# Recognition of an SRPBCC domain-containing protein by a minibinder

The target was an SRPBCC domain-containing protein. Its site comprised a face of β-strands rich in arginine, together with neighbouring loops and an arginine-bearing helix.

Target sequence: MTTRPTGLTKDAGWQVGVSRTLPIDVGAAWDYLLSPAGLAHWLGDGVPTPLEKGITYKTTAGTTGQIRSLHPRDRVRLTWRPPGRRQDAIVQLVLQSTATGCSVRFHSDRLTSQREREAMRAHWRNVLDRLTVAISSDDT

Starting 74-residue binder: SEEKLEAVIELLKGMNPFTVDYVLYLLEGYKDKDIVARAERWYRENKGKLAEPMDDEEPDMAKDYNAVKDVLDQ

Modelled complex:
Amino acid sequence: MTTRPTGLTKDAGWQVGVSRTLPIDVGAAWDYLLSPAGLAHWLGDGVPTPLEKGITYKTTAGTTGQIRSLHPRDRVRLTWRPPGRRQDAIVQLVLQSTATGCSVRFHSDRLTSQREREAMRAHWRNVLDRLTVAISSDDT
Amino acid sequence: SEEKLEAVIELLKGMNPFTVDYVLYLLEGYKDKDIVARAERWYRENKGKLAEPMDDEEPDMAKDYNAVKDVLDQ
Repeated sequence: MTTRPTGLTKDAGWQVGVSRTLPIDVGAAWDYLLSPAGLAHWLGDGVPTPLEKGITYKTTAGTTGQIRSLHPRDRVRLTWRPPGRRQDAIVQLVLQSTATGCSVRFHSDRLTSQREREAMRAHWRNVLDRLTVAISSDDT
Repeated sequence: SEEKLEAVIELLKGMNPFTVDYVLYLLEGYKDKDIVARAERWYRENKGKLAEPMDDEEPDMAKDYNAVKDVLDQ
């Protein structure tokens, strides 16, 4: 008897997220991740800044979407449609202050298949790996 | 309905804050607005008591959401 596949919600499609604690406080993490440099790592180039609820965006790579909610130093949620995708997915960035820094989670939902879920999981791991290096290398 | 809220809260107690936040986000459209608002209030009041997220842990948040939704749906 098979159980429900990993990552499949009862009624909201496939989802995946990856988190990591970074050795910076939540305010610094937020400011960086929402800056053009940070956005280039996880969303793309050409995103208008500062982000606000309701703003639409189109990256230089052709990804489009809209900021659905934004809570400073807490989270941002946006619709996300790269070239070739027929429906919007949802991307969410969530921060949690921790005893040693700030835990950062990137999350995708409304994904359409297990294959897309695995692709997005790999993508978010790569994003977090790059952010970890960038923050560690910039420790001055 | 009180019994149902208590069952939901018991499930939430076993989750980290990222998971609870995601579960409650998916419930924003749920028909019983009162039970969702009460669960959200519980989270705001109790978030600091939940376990911190662990690095590189990839919990199946869909499994957690589905369990809560099953309680809510009967």

Binder helix 2 lay across the strands, helix 4 met the target's N-terminal loop, and an acidic binder loop ran beside target S19, R20 and T21. Each step mutated the reference, meaning the best design so far. All structures and outcomes here are computed predictions, unverified by experiment.

## 1. Y22Q+E28W+E52Y

Binder Y22 lay against target Q15, H107 and D109. Binder E28 paired with target R77, and binder E52 touched target T98 and hydrogen-bonded to the A99 backbone.

Following these mutations, the target was predicted to be bound less well than by the reference. Q22 hydrogen-bonded to target Q92 but left Q15 and D109, W28 found no steady partner, and Y52 moved to target Q96. Lost ring packing and lost acidic groups may both have contributed.

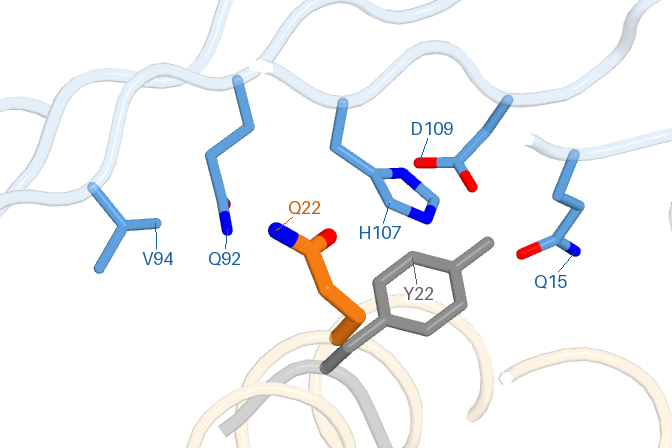
Y22Q with target Q15, Q92, V94, H107 and D109, showing the old side chain in gray, the new in orange and target residues in blue. Here and below, any dashes link polar atoms that lie close in one sampled model; the discussion ignores those that don't recur across predictions.

## 2. Y22K+Y25F+A62F

Besides Y22, this step replaced binder Y25, which rested on target R77, and binder A62, which nestled against target G7, L8, T9 and Q15.

With these mutations applied, predicted binding was greatly reduced. No reliable pose emerged, so contacts could not explain the result. A lysine near an arginine-rich surface and a bulky ring in alanine's place were plausible liabilities.

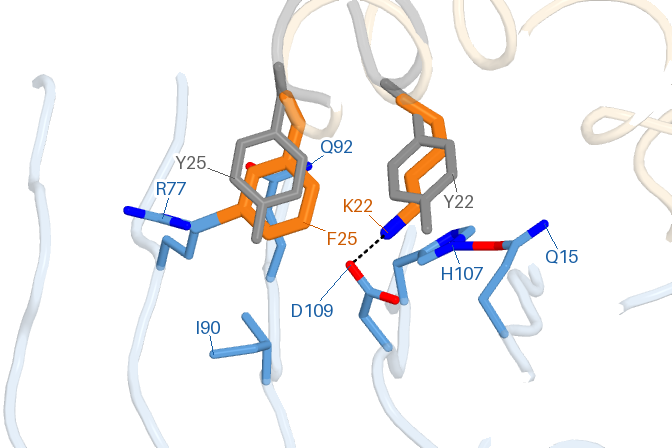
Y22K and Y25F with target Q15, R77, I90, Q92, H107 and D109.

## 3. Y22N+E28R+D70N

Binder Y22 lay on the strands, while E28 and D70 formed salt bridges with target R77 and K10, respectively.

Modelled binding after these mutations was far weaker. The binder could not be placed with confidence. Reversing one charge and neutralizing another opposite basic residues may have compounded the loss of the ring.

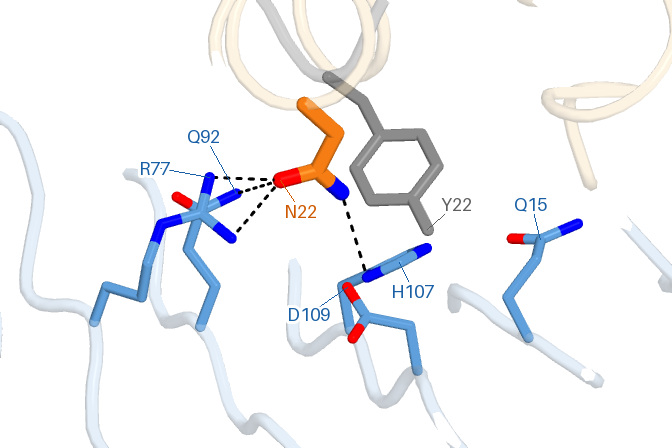
Y22N with target Q15, R77, Q92, H107 and D109.

## 4. E52D

This mutation shortened the binder glutamate that reached target T98 and the A99 backbone.

The variant was predicted to bind about on par with the reference, and was not carried forward. D52 still touched target T98 but lost the backbone hydrogen bond, suggesting that this bond was dispensable. Binder E58 exchanged its salt bridge to target R125 for one to R117.

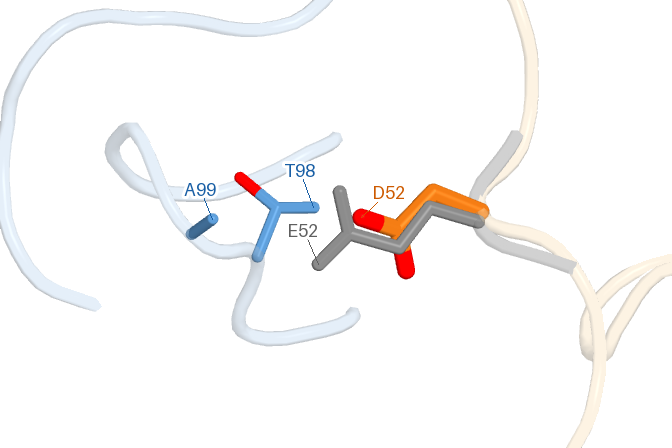
E52D with target T98 and A99.

## 5. L26R+E52A+M61L

Binder L26, E52 and M61 rested against target A12, T98 and R105, respectively.

The prediction for this combination was a loss of binding. R26 gained salt bridges to target D11 and D109 and a hydrogen bond to T9. However, A52 only grazed target Q96, and L61 lay on target Q15 instead of R105. The new polar contacts apparently failed to repay what was surrendered, though no mutation could be blamed alone.

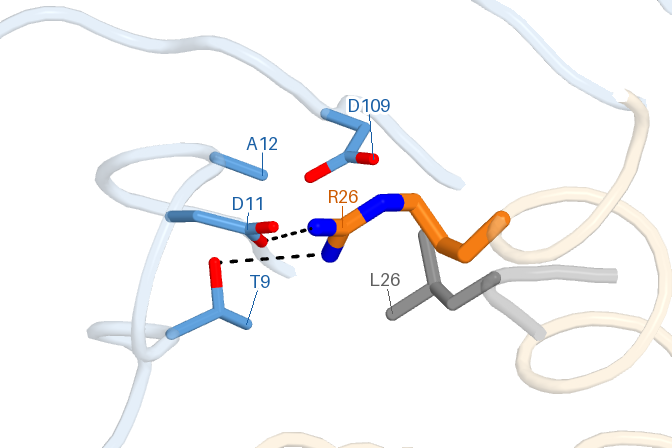
L26R with target T9, D11, A12 and D109.

## 6. Y22F+Y65L+D73S

This step removed the hydroxyl from binder Y22, on the strands. It also replaced binder Y65, which touched target T9 and hydrogen-bonded to D11, and binder D73, which paired with target K10.

The modelled complex held together less tightly than the reference. The pose shifted: F22 retained only target H107, L65 scarcely reached target D11, and S73 had no lasting contact. The polar ends of the original side chains may have helped to position the helices.

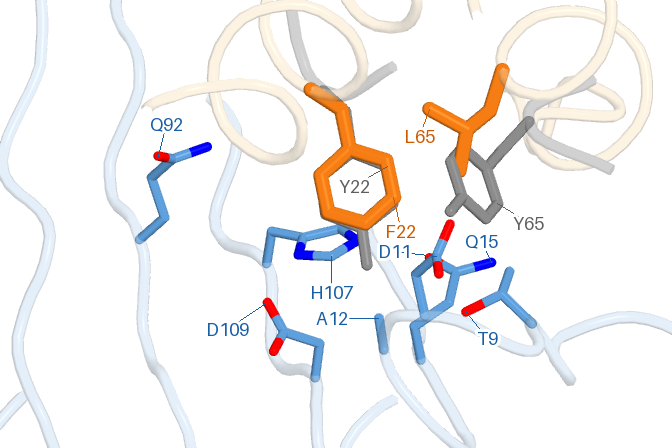
Y22F and Y65L with target T9, D11, A12, Q15, Q92, H107 and D109.

## 7. A62G

This mutation removed the binder methyl group facing target G7, L8, T9 and Q15.

Following A62G, the target was expected to be bound about as well as before, and the reference stayed. G62 merely brushed target L8, T9 and Q15, and binder D60 lost its hydrogen bond to the target G7 backbone. These contacts seemed to contribute little.

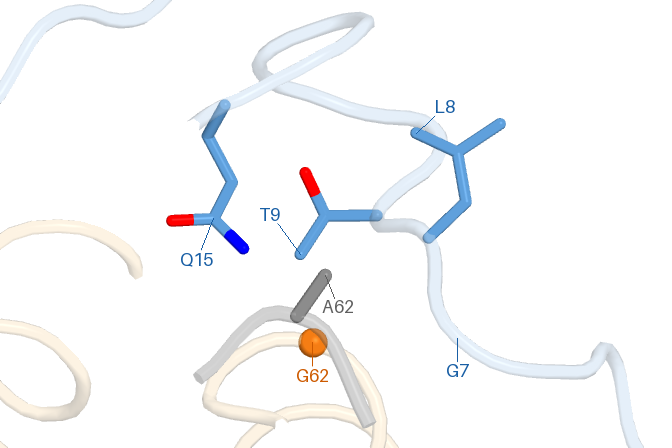
A62G with target G7, L8, T9 and Q15.

## 8. M61Y

Binder M61, in helix 4, leaned on target R105.

With M61Y applied, predicted binding was enhanced, and the variant became the reference. Y61 spanned target G17, R105 and H107. Binder D21 gained a salt bridge to target R105 and binder Y25 a hydrogen bond to target D109, although binder D60 left target T6 and G7. The broad ring probably covered the strands better than methionine and helped to seat helix 2.

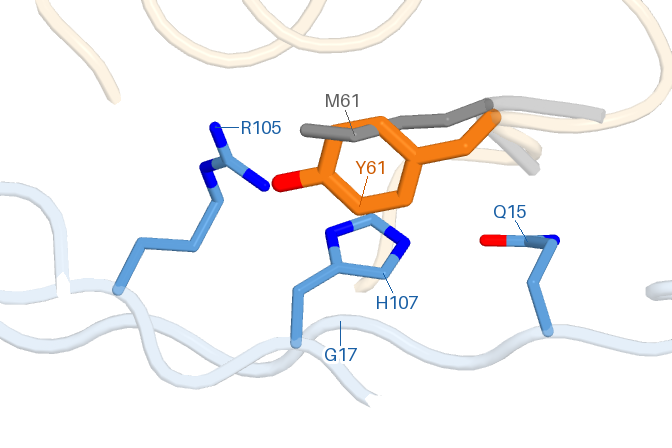
M61Y with target Q15, G17, R105 and H107.

## 9. N66D

Binder N66, in helix 4, hydrogen-bonded to the backbone of target L8 and K10 and lay against T9 and K10.

Computed binding after N66D was reduced. The pose shifted, D66 had no steady partner, and binder D21 lost target R105 and approached the like-charged target D74. An aspartate side chain cannot donate hydrogen bonds as asparagine does, which probably loosened the hold on the loop.

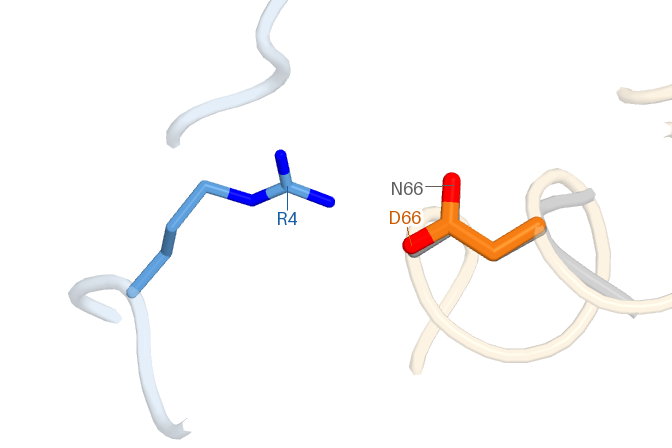
N66D with target R4, the old binder superimposed on the new pose.

## 10. D21H+E52I+N66D

Binder D21 bridged target R75 and R105, E52 met target T98 and A99, and N66 held the target's N-terminal loop.

This variant was predicted to bind far more loosely than the reference. H21 touched target R75 and V94 without salt bridges, and I52 lay on target Q96 and T98. D66 paired with target R4 but lacked the bond to the L8 backbone. The result was poorer than for N66D alone, suggesting an added cost from the other mutations.

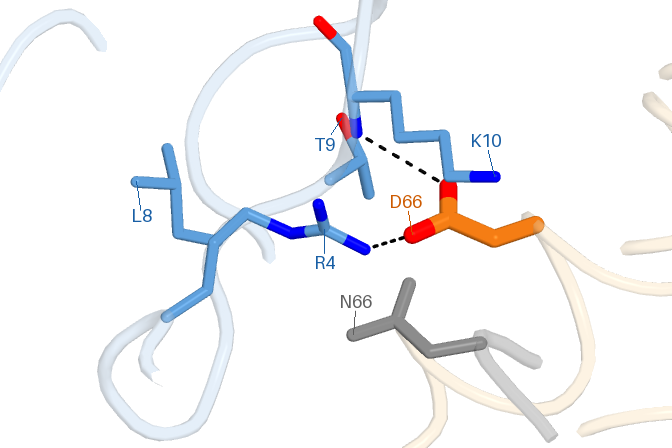
N66D with target R4, L8, T9 and K10.

## 11. P17R+Y65R+D73T

Binder P17 touched target Q96, Y65 engaged target T9 and D11, and D73 paired with target K10.

The prediction was a large loss of binding. R17 added a hydrogen bond to the target S97 backbone, but R65 only skimmed target T9, without pairing with D11, and T73 made no stable contact. Weaker loop contacts and added positive charge near a basic site were both possible causes.

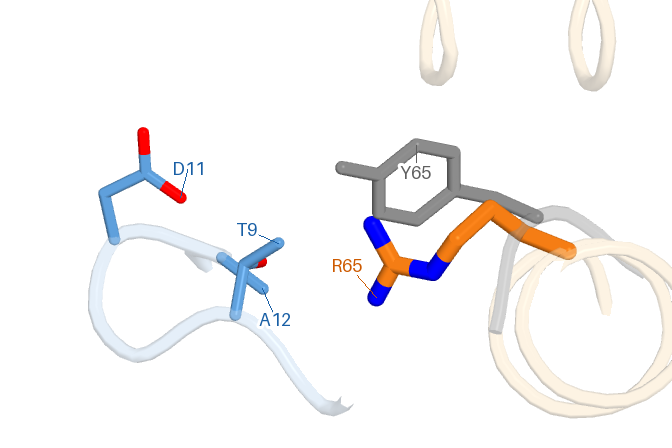
Y65R with target T9, D11 and A12.

## 12. P17A+Y25W+Y61N

Binder P17 met target Q96, and Y25 lay on target R77 and Q92 while hydrogen-bonding to D109. Binder Y61 covered target G17, R105 and H107.

The resulting complex was modelled as less tight than the reference. W25 reached target I90 but lost the hydrogen bond, while A17 and N61 made only glancing contacts. Salt bridges from binder D21 to target R105 and from binder E28 to target R77 disappeared. Removing the Y61 ring plausibly contributed, though this step did not isolate it.

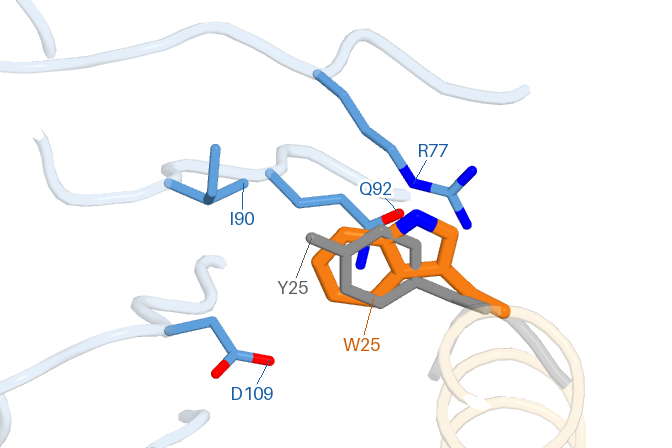
Y25W with target R77, I90, Q92 and D109.

## 13. E2D+P17V+A62G

Binder E2 had no steady target contact, P17 touched target Q96, and A62 sat against target G7, L8 and T9.

Following these mutations, the target was predicted to be bound better, and all three joined M61Y in the reference. D2 remained unengaged, V17 kept target Q96, and G62 made only light contact. Binder K47 regained a hydrogen bond to target Q96, while binder Y22 left target D109. These small changes did not clearly explain the gain or assign it to one mutation.

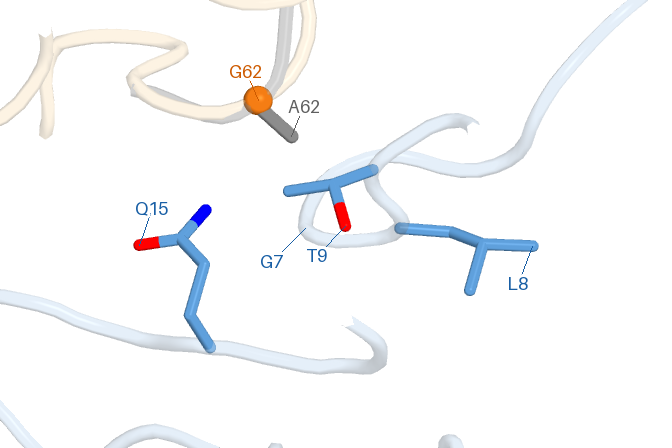
A62G with target G7, L8, T9 and Q15.

## 14. D21H

Binder D21, in helix 2, formed salt bridges with target R75 and R105.

With D21H applied, expected binding fell sharply. H21 hydrogen-bonded to both arginines, but binder Y25 lost target D109 and binder K47 lost target Q96. A largely neutral histidine apparently could not replace a negative charge between two cations.

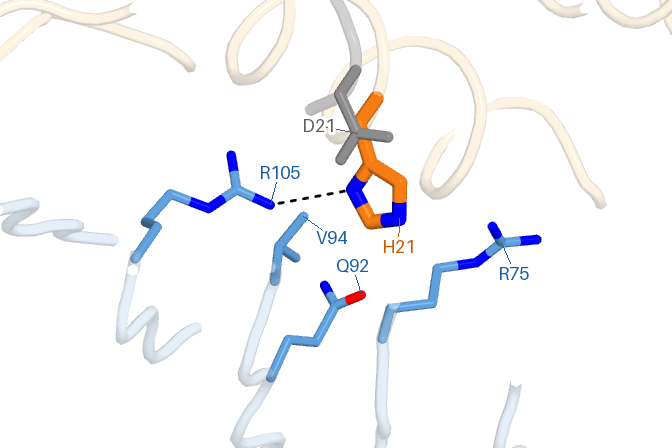
D21H with target R75, Q92, V94 and R105.

## 15. N66W

This mutation replaced the binder amide that held the backbone of target L8 and K10.

Predicted binding after N66W was much reduced. W66 lay against target R4 and K10 without the backbone hydrogen bonds, and binder Y61 slipped from target G17 to Q15. Together with N66D, this suggested that the loop preferred a compact side chain able to both donate and accept hydrogen bonds.

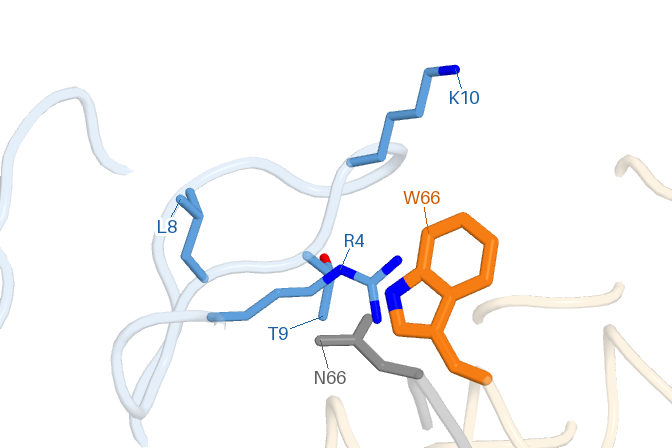
N66W with target R4, L8, T9 and K10.

## 16. E52I

Binder E52, in the acidic loop, touched target T98 and hydrogen-bonded to the A99 backbone.

The variant was computed to bind more loosely than the reference. I52 rested on target Q96 and T98, while binder F18 lost target L95 and V104, and binder Y25 lost its hydrogen bond to target D109. Since aspartate had been tolerated without the A99 bond, charge or polarity probably mattered more than that bond.

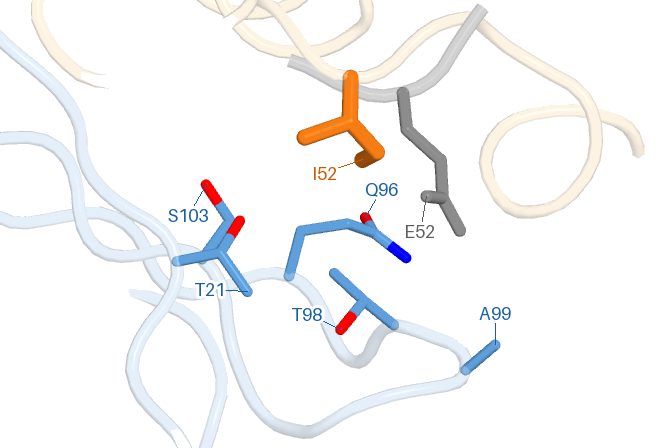
E52I with target T21, Q96, T98, A99 and S103.

## The final design and the target's preferences

The best design came from step 13 and carried E2D+P17V+M61Y+A62G. It was predicted to bind far better than the start, with a confidently modelled interface.

Final sequence: SDEKLEAVIELLKGMNVFTVDYVLYLLEGYKDKDIVARAERWYRENKGKLAEPMDDEEPDYGKDYNAVKDVLDQ

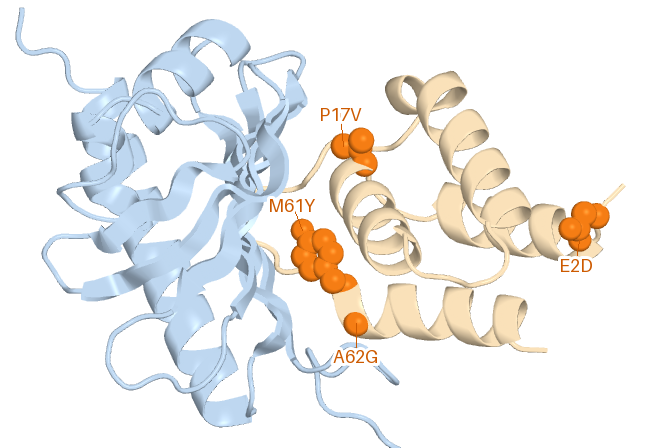
The final complex, with the target in pale blue, the binder in pale orange and side chains that differ from the start as orange spheres.

The predictions favored aromatic side chains over the target's strands. Binder F18 covered the patch around target V94 and S103, Y22 met target Q15 and H107, and Y25 reached target R77 and D109. The clearest evidence was for tyrosine at binder position 61, across target G17, R105 and H107.

Around these rings they favored acids, above all binder D21 between target R75 and R105. Binder position 52 accepted either glutamate or aspartate. Binder E28, D56, E58, D70 and D73 also paired with basic target residues, though none was mutated alone. At the target's N-terminal loop, the preferred binder residues were asparagine at 66, alanine or glycine at 62 and, less certainly, tyrosine at 65.

The predictions disfavored histidine at binder position 21, isoleucine at 52, and aspartate or tryptophan at 66. From combined mutations only, they also argued against replacing the interface tyrosines or adding positive charge opposite this basic site.